Substitutions in a nanobody against the head-to-tail connector protein

The target is the head-to-tail connector protein.

Target sequence: MIFARPVWADNRKSPLPDVIPLREAPFAGDGIRLQNGAELLVIRRTFLELPDDPAQASGHVDLILTVREK

Starting nanobody, numbered sequentially along the chain, as is the target: QVQLQESGGGLVQPGGSLRLSCAASGFTGEVLLMSWVRQAPGKGLEVVSDINPVIVSIYYADSVRGRFTISRDNAKNTLYLQMNSLKPEDTAVYYCAKIELTSSGRPRKYRGPGTQVTVSS

Backbone model:
């Protein structure tokens, strides 16, 4: 299970979920449909390095997804 | 205090049906994932099915697709697994699991004590 944090590619202020659990890391151009009906387009993915400290690695977000509305 | 409690397991003949329930309490954060996971004798854990309430997504393992159906009742905080056309290879301990987003913004995994399902002639 991969934990992703979505962020808007633009200055949009609409709420996004804090964390999206995913079975696989999406590619740029992939779509994500939220439960509220919004459809997101993945623009970029940024993998985060695991912290060296094992205590900080627990519950770590694995990637940032830069998104815009489809 | 977070609690998960499975019920509905038992002994059933091949081709039979069972419905598992998982009552959840004590969750105060956003639920990221709800799952059924099983462990057959002498084997590792296998994800049977999950619901992702953050996105429009339901998953089934290939071994159960078309036979098992995951569902939930949000009003009762209950997760279900309807198991039809049961086979001896479905014999396992079935666990309910949830992932919650904690107040610190980190995912936390919880798993119940499990319920035994035995499919035998």

Every structure and every effect on binding described here is computed rather than measured.

What's the predicted binding verdict on p.Leu32Val in the nanobody's CDR1? Result: unfavorable, with weaker binding expected. Leu32 rests against target Val19 and Pro21, whereas the valine variant cannot be placed reliably. The shorter side chain may fall short of this nonpolar patch. The starting design remains the reference, meaning the best design so far, on which each trial builds.

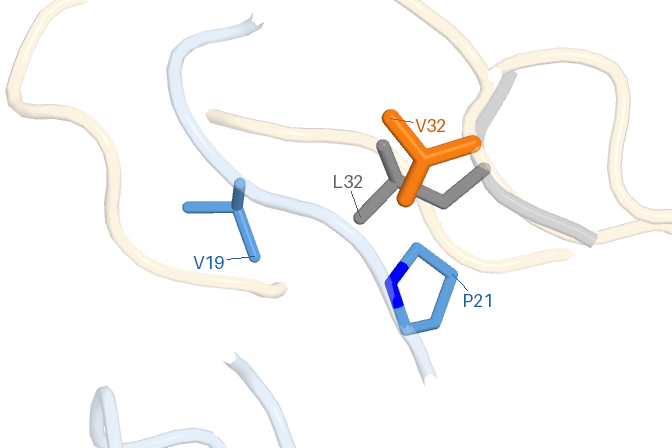
The p.Leu32Val substitution, with the old side chain gray, the new one orange, and target Val19 and Pro21 blue. Only one of the repeated predictions is pictured each time, with dashes for its possible hydrogen bonds; the text counts only contacts that most of the models share.

Is the p.Asn52Gln variant modelled as a weaker or stronger partner for the target? Result: apparently neither, so the reference stands. At this CDR2 position, either amide touches target Pro21 and hydrogen-bonds to its backbone. New contacts with target Gln35 may offset packing lost elsewhere, including that of binder Val54 against target Ile20 and Pro21.

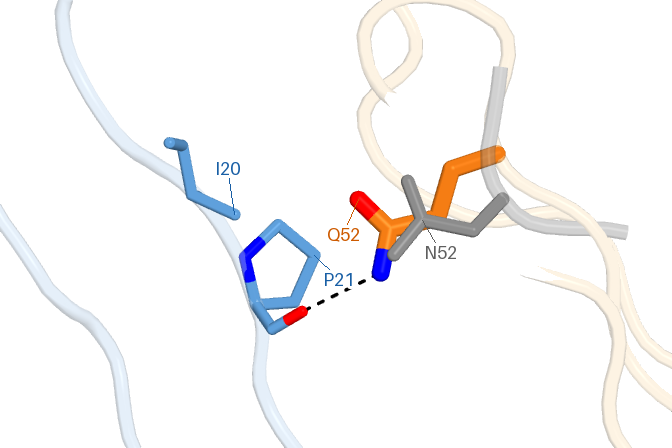
The p.Asn52Gln substitution beside target Ile20 and Pro21.

Could you tell me whether p.Tyr59Asp, in CDR2, tends to improve or spoil predicted binding? Result: it tends to spoil it, so tyrosine stays. Tyr59 lies against target Arg23. An acid might seem a natural partner for arginine, but no dependable arrangement emerges, suggesting that the ring's broad face matters more than an opposite charge.

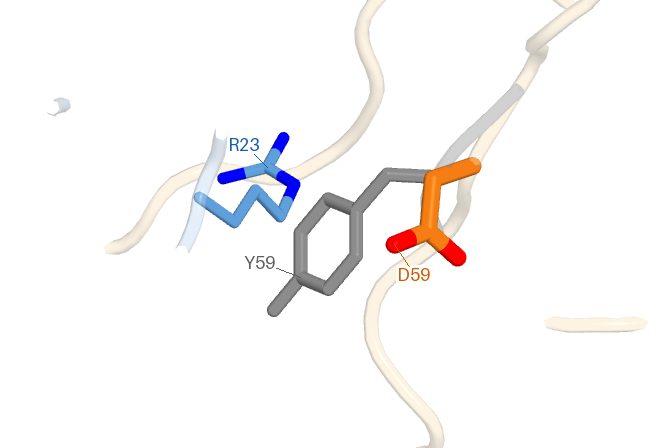
The p.Tyr59Asp substitution beside target Arg23.

Will the target be bound less tightly in the prediction after p.Tyr59Glu? Result: yes, less tightly, and tyrosine again stays. Glutamate reaches farther than aspartate, yet its placement is also uncertain. Extra length apparently cannot replace a ring lying against target Arg23.

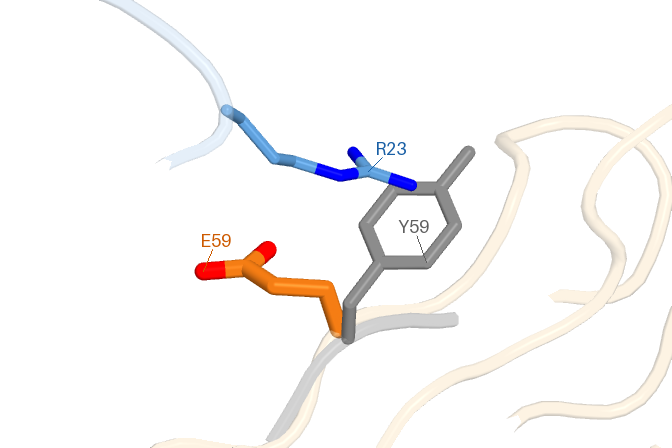
The p.Tyr59Glu substitution beside target Arg23.

Does p.Val54Leu leave the computed affinity intact? Result: no, it drops, and valine is retained. In CDR2, Val54 nestles against target Pro17, Ile20 and Pro21 and shares a backbone hydrogen bond with target Gln35. Leucine yields no trustworthy structure. It is also hydrophobic, but branches farther from the backbone, which may suit this spot poorly.

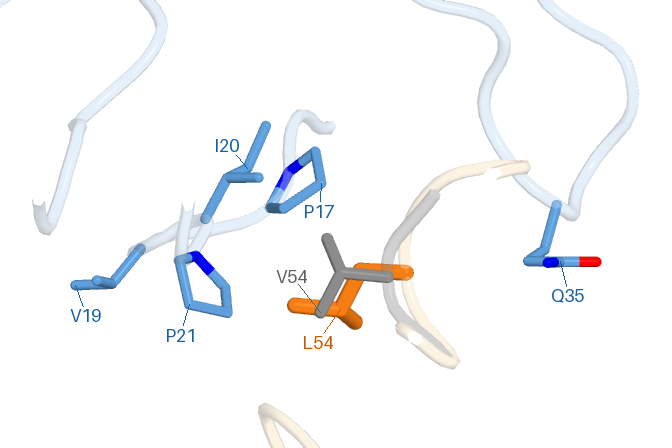
The p.Val54Leu substitution among target Pro17, Val19, Ile20, Pro21 and Gln35.

Is p.Ile99Val, in CDR3, an upgrade over the reference? Result: yes, a large upgrade in predicted binding, and it becomes the reference. Both side chains meet target Phe3, but the surroundings shift. Binder Leu33, Val56 and Gly105 gain contacts with target Pro21, Gln35 and Arg5, respectively. Others disappear, including the backbone hydrogen bond between binder Val56 and target Arg33. Trimming one carbon may let the nanobody settle better, though this exchange does not clearly explain so large a gain.

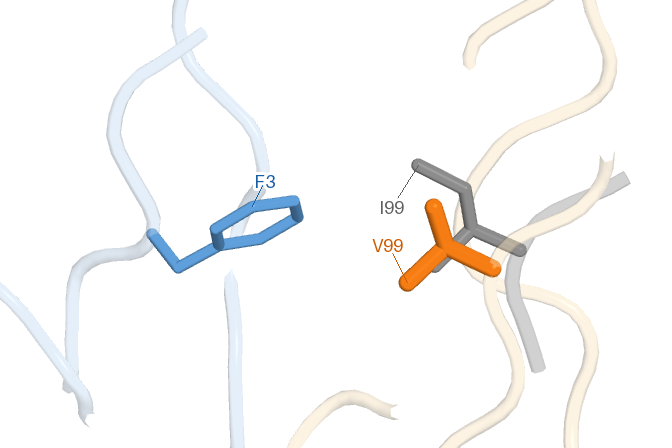
The p.Ile99Val substitution beside target Phe3.

What's the binding verdict on p.Val54Ile? Result: indifferent, with no real change predicted, so the reference holds. Isoleucine preserves valine's packing against target Pro17, Ile20 and Pro21, and the backbone bond to target Gln35. Unlike leucine, both branch right beside the backbone, which may be the shape this site prefers.

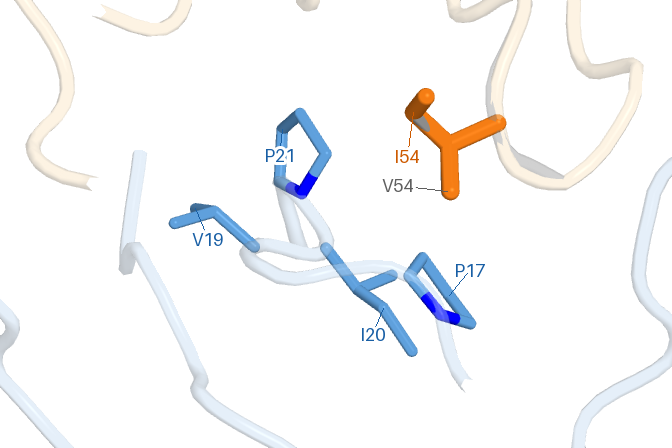
The p.Val54Ile substitution among target Pro17, Val19, Ile20 and Pro21.

Is the p.Tyr59His variant a weaker or stronger partner? Result: neither, by the prediction, and tyrosine remains. Histidine still lies against target Arg23 and adds a hydrogen bond to it, without evident benefit. Set beside the two acids, this suggests that a flat ring is the useful feature.

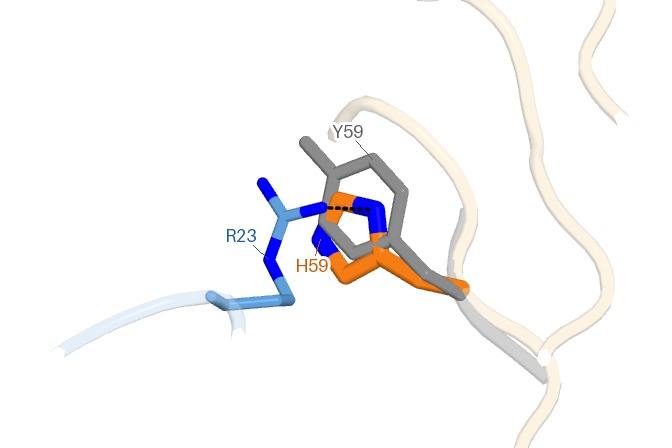
The p.Tyr59His substitution beside target Arg23.

Would you say p.Leu101Gly tends to improve or spoil binding? Result: it is predicted to spoil it severely, and is set aside. In CDR3, Leu101 covers Asp18 and Val19 in a target loop, while the glycine variant has no reliable placement. Removing the side chain probably sacrifices that packing and may also loosen CDR3.

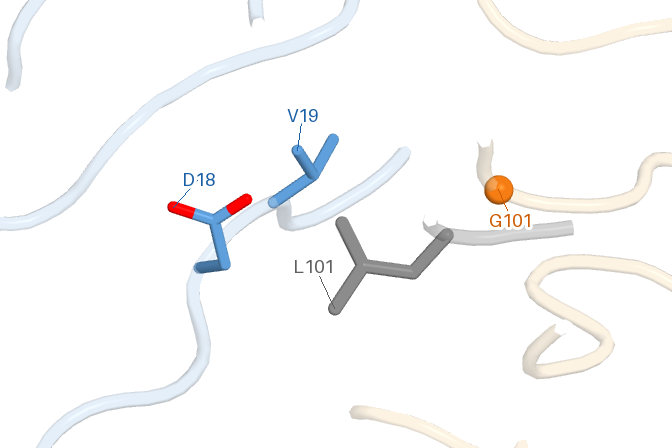
The p.Leu101Gly substitution beside target Asp18 and Val19.

Will the target be held less tightly after p.Pro53Gly? Result: no, more tightly, as computed, and this becomes the reference. Either residue only grazes target Gln35, but its CDR2 neighbors gain: Asn52 forms a backbone hydrogen bond to target Gln35, and Ile55 reaches target Ile20. Binder Leu32 replaces Leu33 against target Pro21, while contacts with target Asp18 and Arg5 lapse. Release from proline's rigid ring plausibly lets the loop fit better.

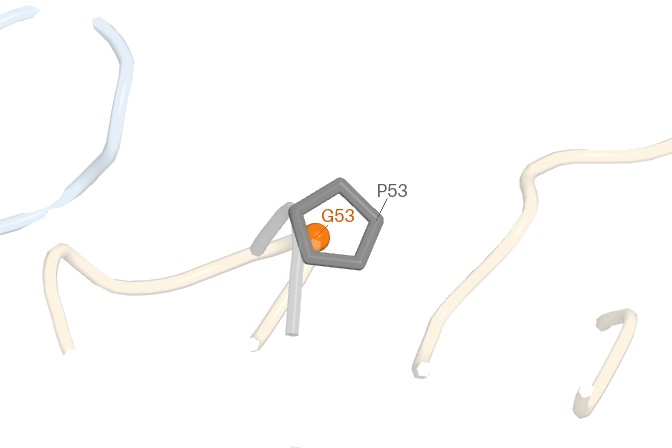
The p.Pro53Gly substitution, with no target residue near enough to draw.

Does p.Ile55Gln, also in CDR2, leave affinity intact? Result: no, predicted affinity drops, so isoleucine stays. Glutamine keeps the contacts with target Ile20, Ile32 and Gln35 and adds a hydrogen bond to the backbone of target Pro21, with further contacts appearing elsewhere. The contacts alone therefore do not explain the drop. Perhaps stripping water from an amide beside two nonpolar side chains costs more than the bond repays.

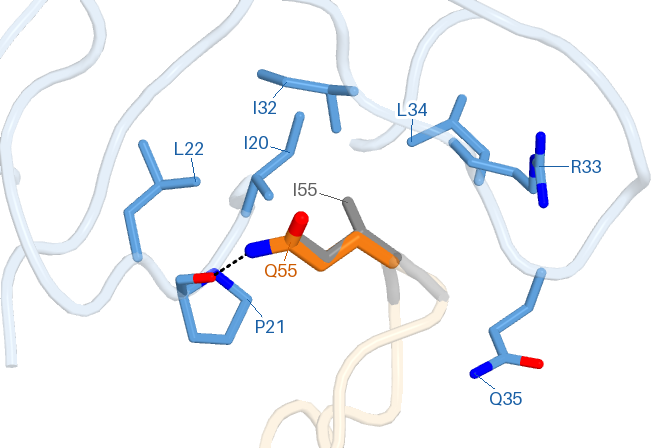
The p.Ile55Gln substitution among target Ile20 to Leu22 and Ile32 to Gln35.

Is p.Asn52Ser an upgrade over the reference? Result: no, it's a steep downgrade in modelled binding, and is not kept. Serine retains the backbone hydrogen bond to target Gln35 but loses both the packing and the hydrogen bond at target Pro21. Asparagine and glutamine each make those contacts, so serine is probably too short.

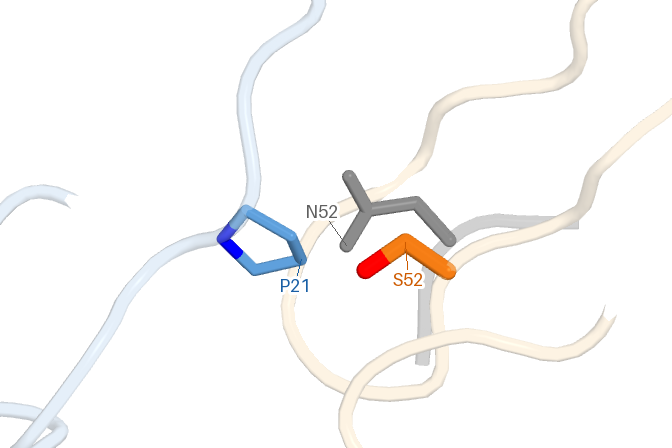
The p.Asn52Ser substitution beside target Pro21.

What's the verdict on p.Gly53Leu? Result: indifferent, with little change in expected binding, so glycine stays. Leucine likewise only brushes target Gln35. Elsewhere the binder gains contacts with target Phe3, Arg5 and Asp18, while its Ile55 leaves target Ile20. Since leucine serves about as well as glycine, the earlier gain seems to come from removing proline.

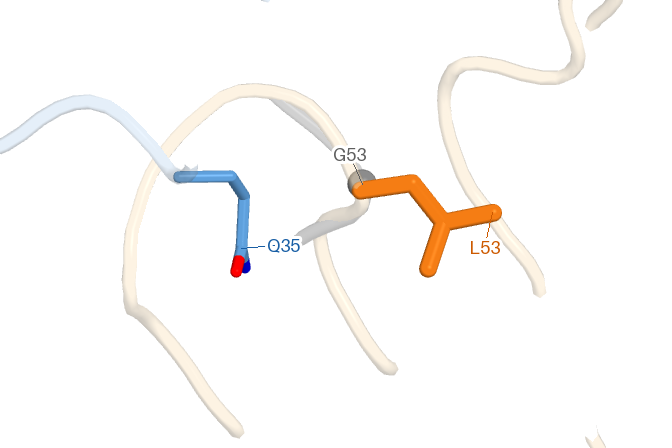
The p.Gly53Leu substitution beside target Gln35.

Is the p.Glu30Gln variant predicted to be a weaker or stronger partner? Result: apparently neither, and the reference is unchanged. Neither residue at this CDR1 position touches the target consistently, which is probably why removing the charge matters little.

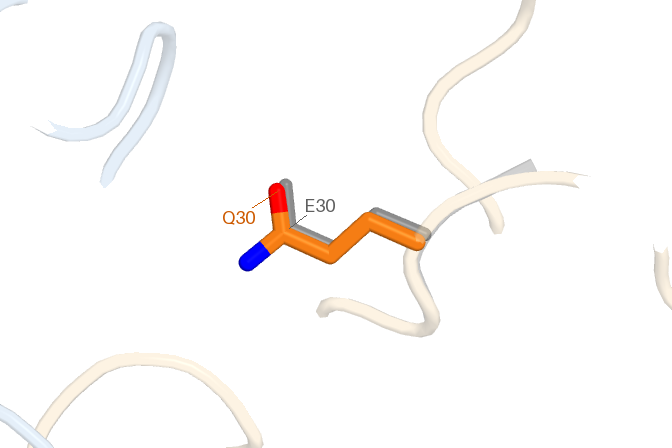
The p.Glu30Gln substitution, with no target residue close enough to show.

Can you tell me whether p.Gly105Leu tends to improve or spoil predicted binding? Result: it tends to improve it, and the substitution joins the reference. In CDR3, Gly105 hardly reaches target Val19, whereas leucine settles against target Asp18. Although aspartate is charged, its carbon atoms offer packing surface, and covering more of this loop may explain the gain.

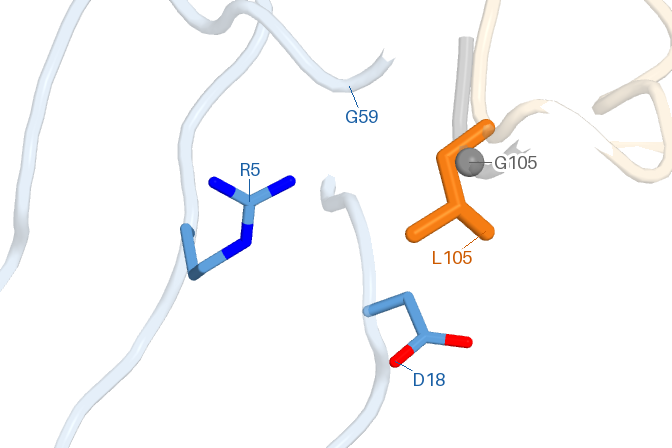
The p.Gly105Leu substitution among target Arg5, Asp18 and Gly59.

Will the target be bound less tightly after p.Leu32Trp? Result: yes, far less tightly in the prediction, so leucine stays. Tryptophan meets target Phe3, Val19 and Pro21, just as leucine now does. However, binder Asn52, Val99 and Leu105 lose their packing against target Pro21, Phe3 and Asp18, respectively. The bulky ring may prop the surfaces apart, and together with the valine trial this suggests a narrow size preference.

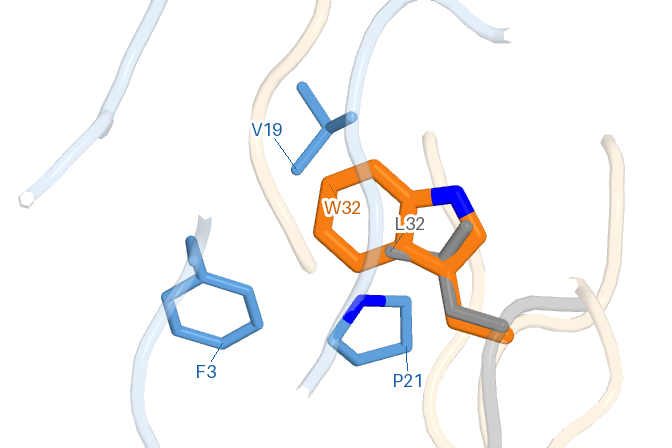
The p.Leu32Trp substitution among target Phe3, Val19 and Pro21.

The best design in this ranked series carries p.Pro53Gly + p.Ile99Val + p.Gly105Leu. It is predicted to bind far better than the start, and its interface is modelled with confidence.

Final sequence: QVQLQESGGGLVQPGGSLRLSCAASGFTGEVLLMSWVRQAPGKGLEVVSDINGVIVSIYYADSVRGRFTISRDNAKNTLYLQMNSLKPEDTAVYYCAKVELTSSLRPRKYRGPGTQVTVSS

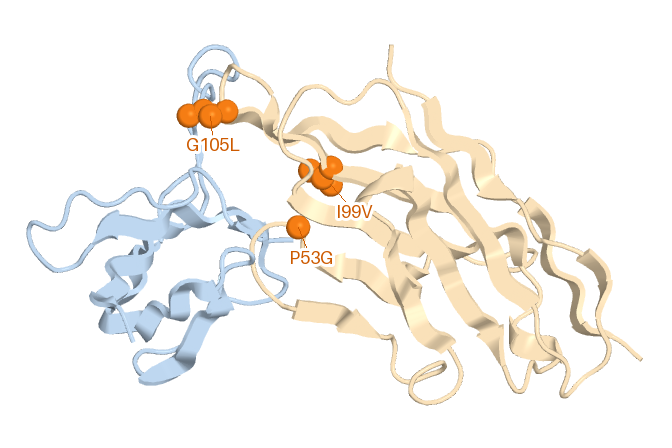
The final complex, with the target pale blue, the binder pale orange, and side chains that differ from the start as orange spheres.

What, then, does this target want from a binder? The predictions favor closely sized nonpolar side chains around target Phe3, Pro17 to Pro21, and Ile32. On the binder, that means leucine at 32, 101 and 105, valine at 99, valine or isoleucine at 54, and isoleucine at 55. They also favor an amide at binder position 52 that reaches the backbone of target Pro21, with glycine or leucine at 53. Target Arg23 is best met by a ring at binder position 59, either tyrosine or histidine. Its salt bridge with binder Asp50 persists in the final model, as do CDR2's backbone bonds to target Arg33 and Gln35, though no trial isolates their value.

The predictions disfavor shrinking or greatly enlarging binder residue 32, serine at 52, proline at 53, leucine at 54, glutamine at 55, acids at 59, isoleucine at 99 and glycine at 101. Overall, they reward a well-fitting shape more than an extra hydrogen bond or an opposite charge.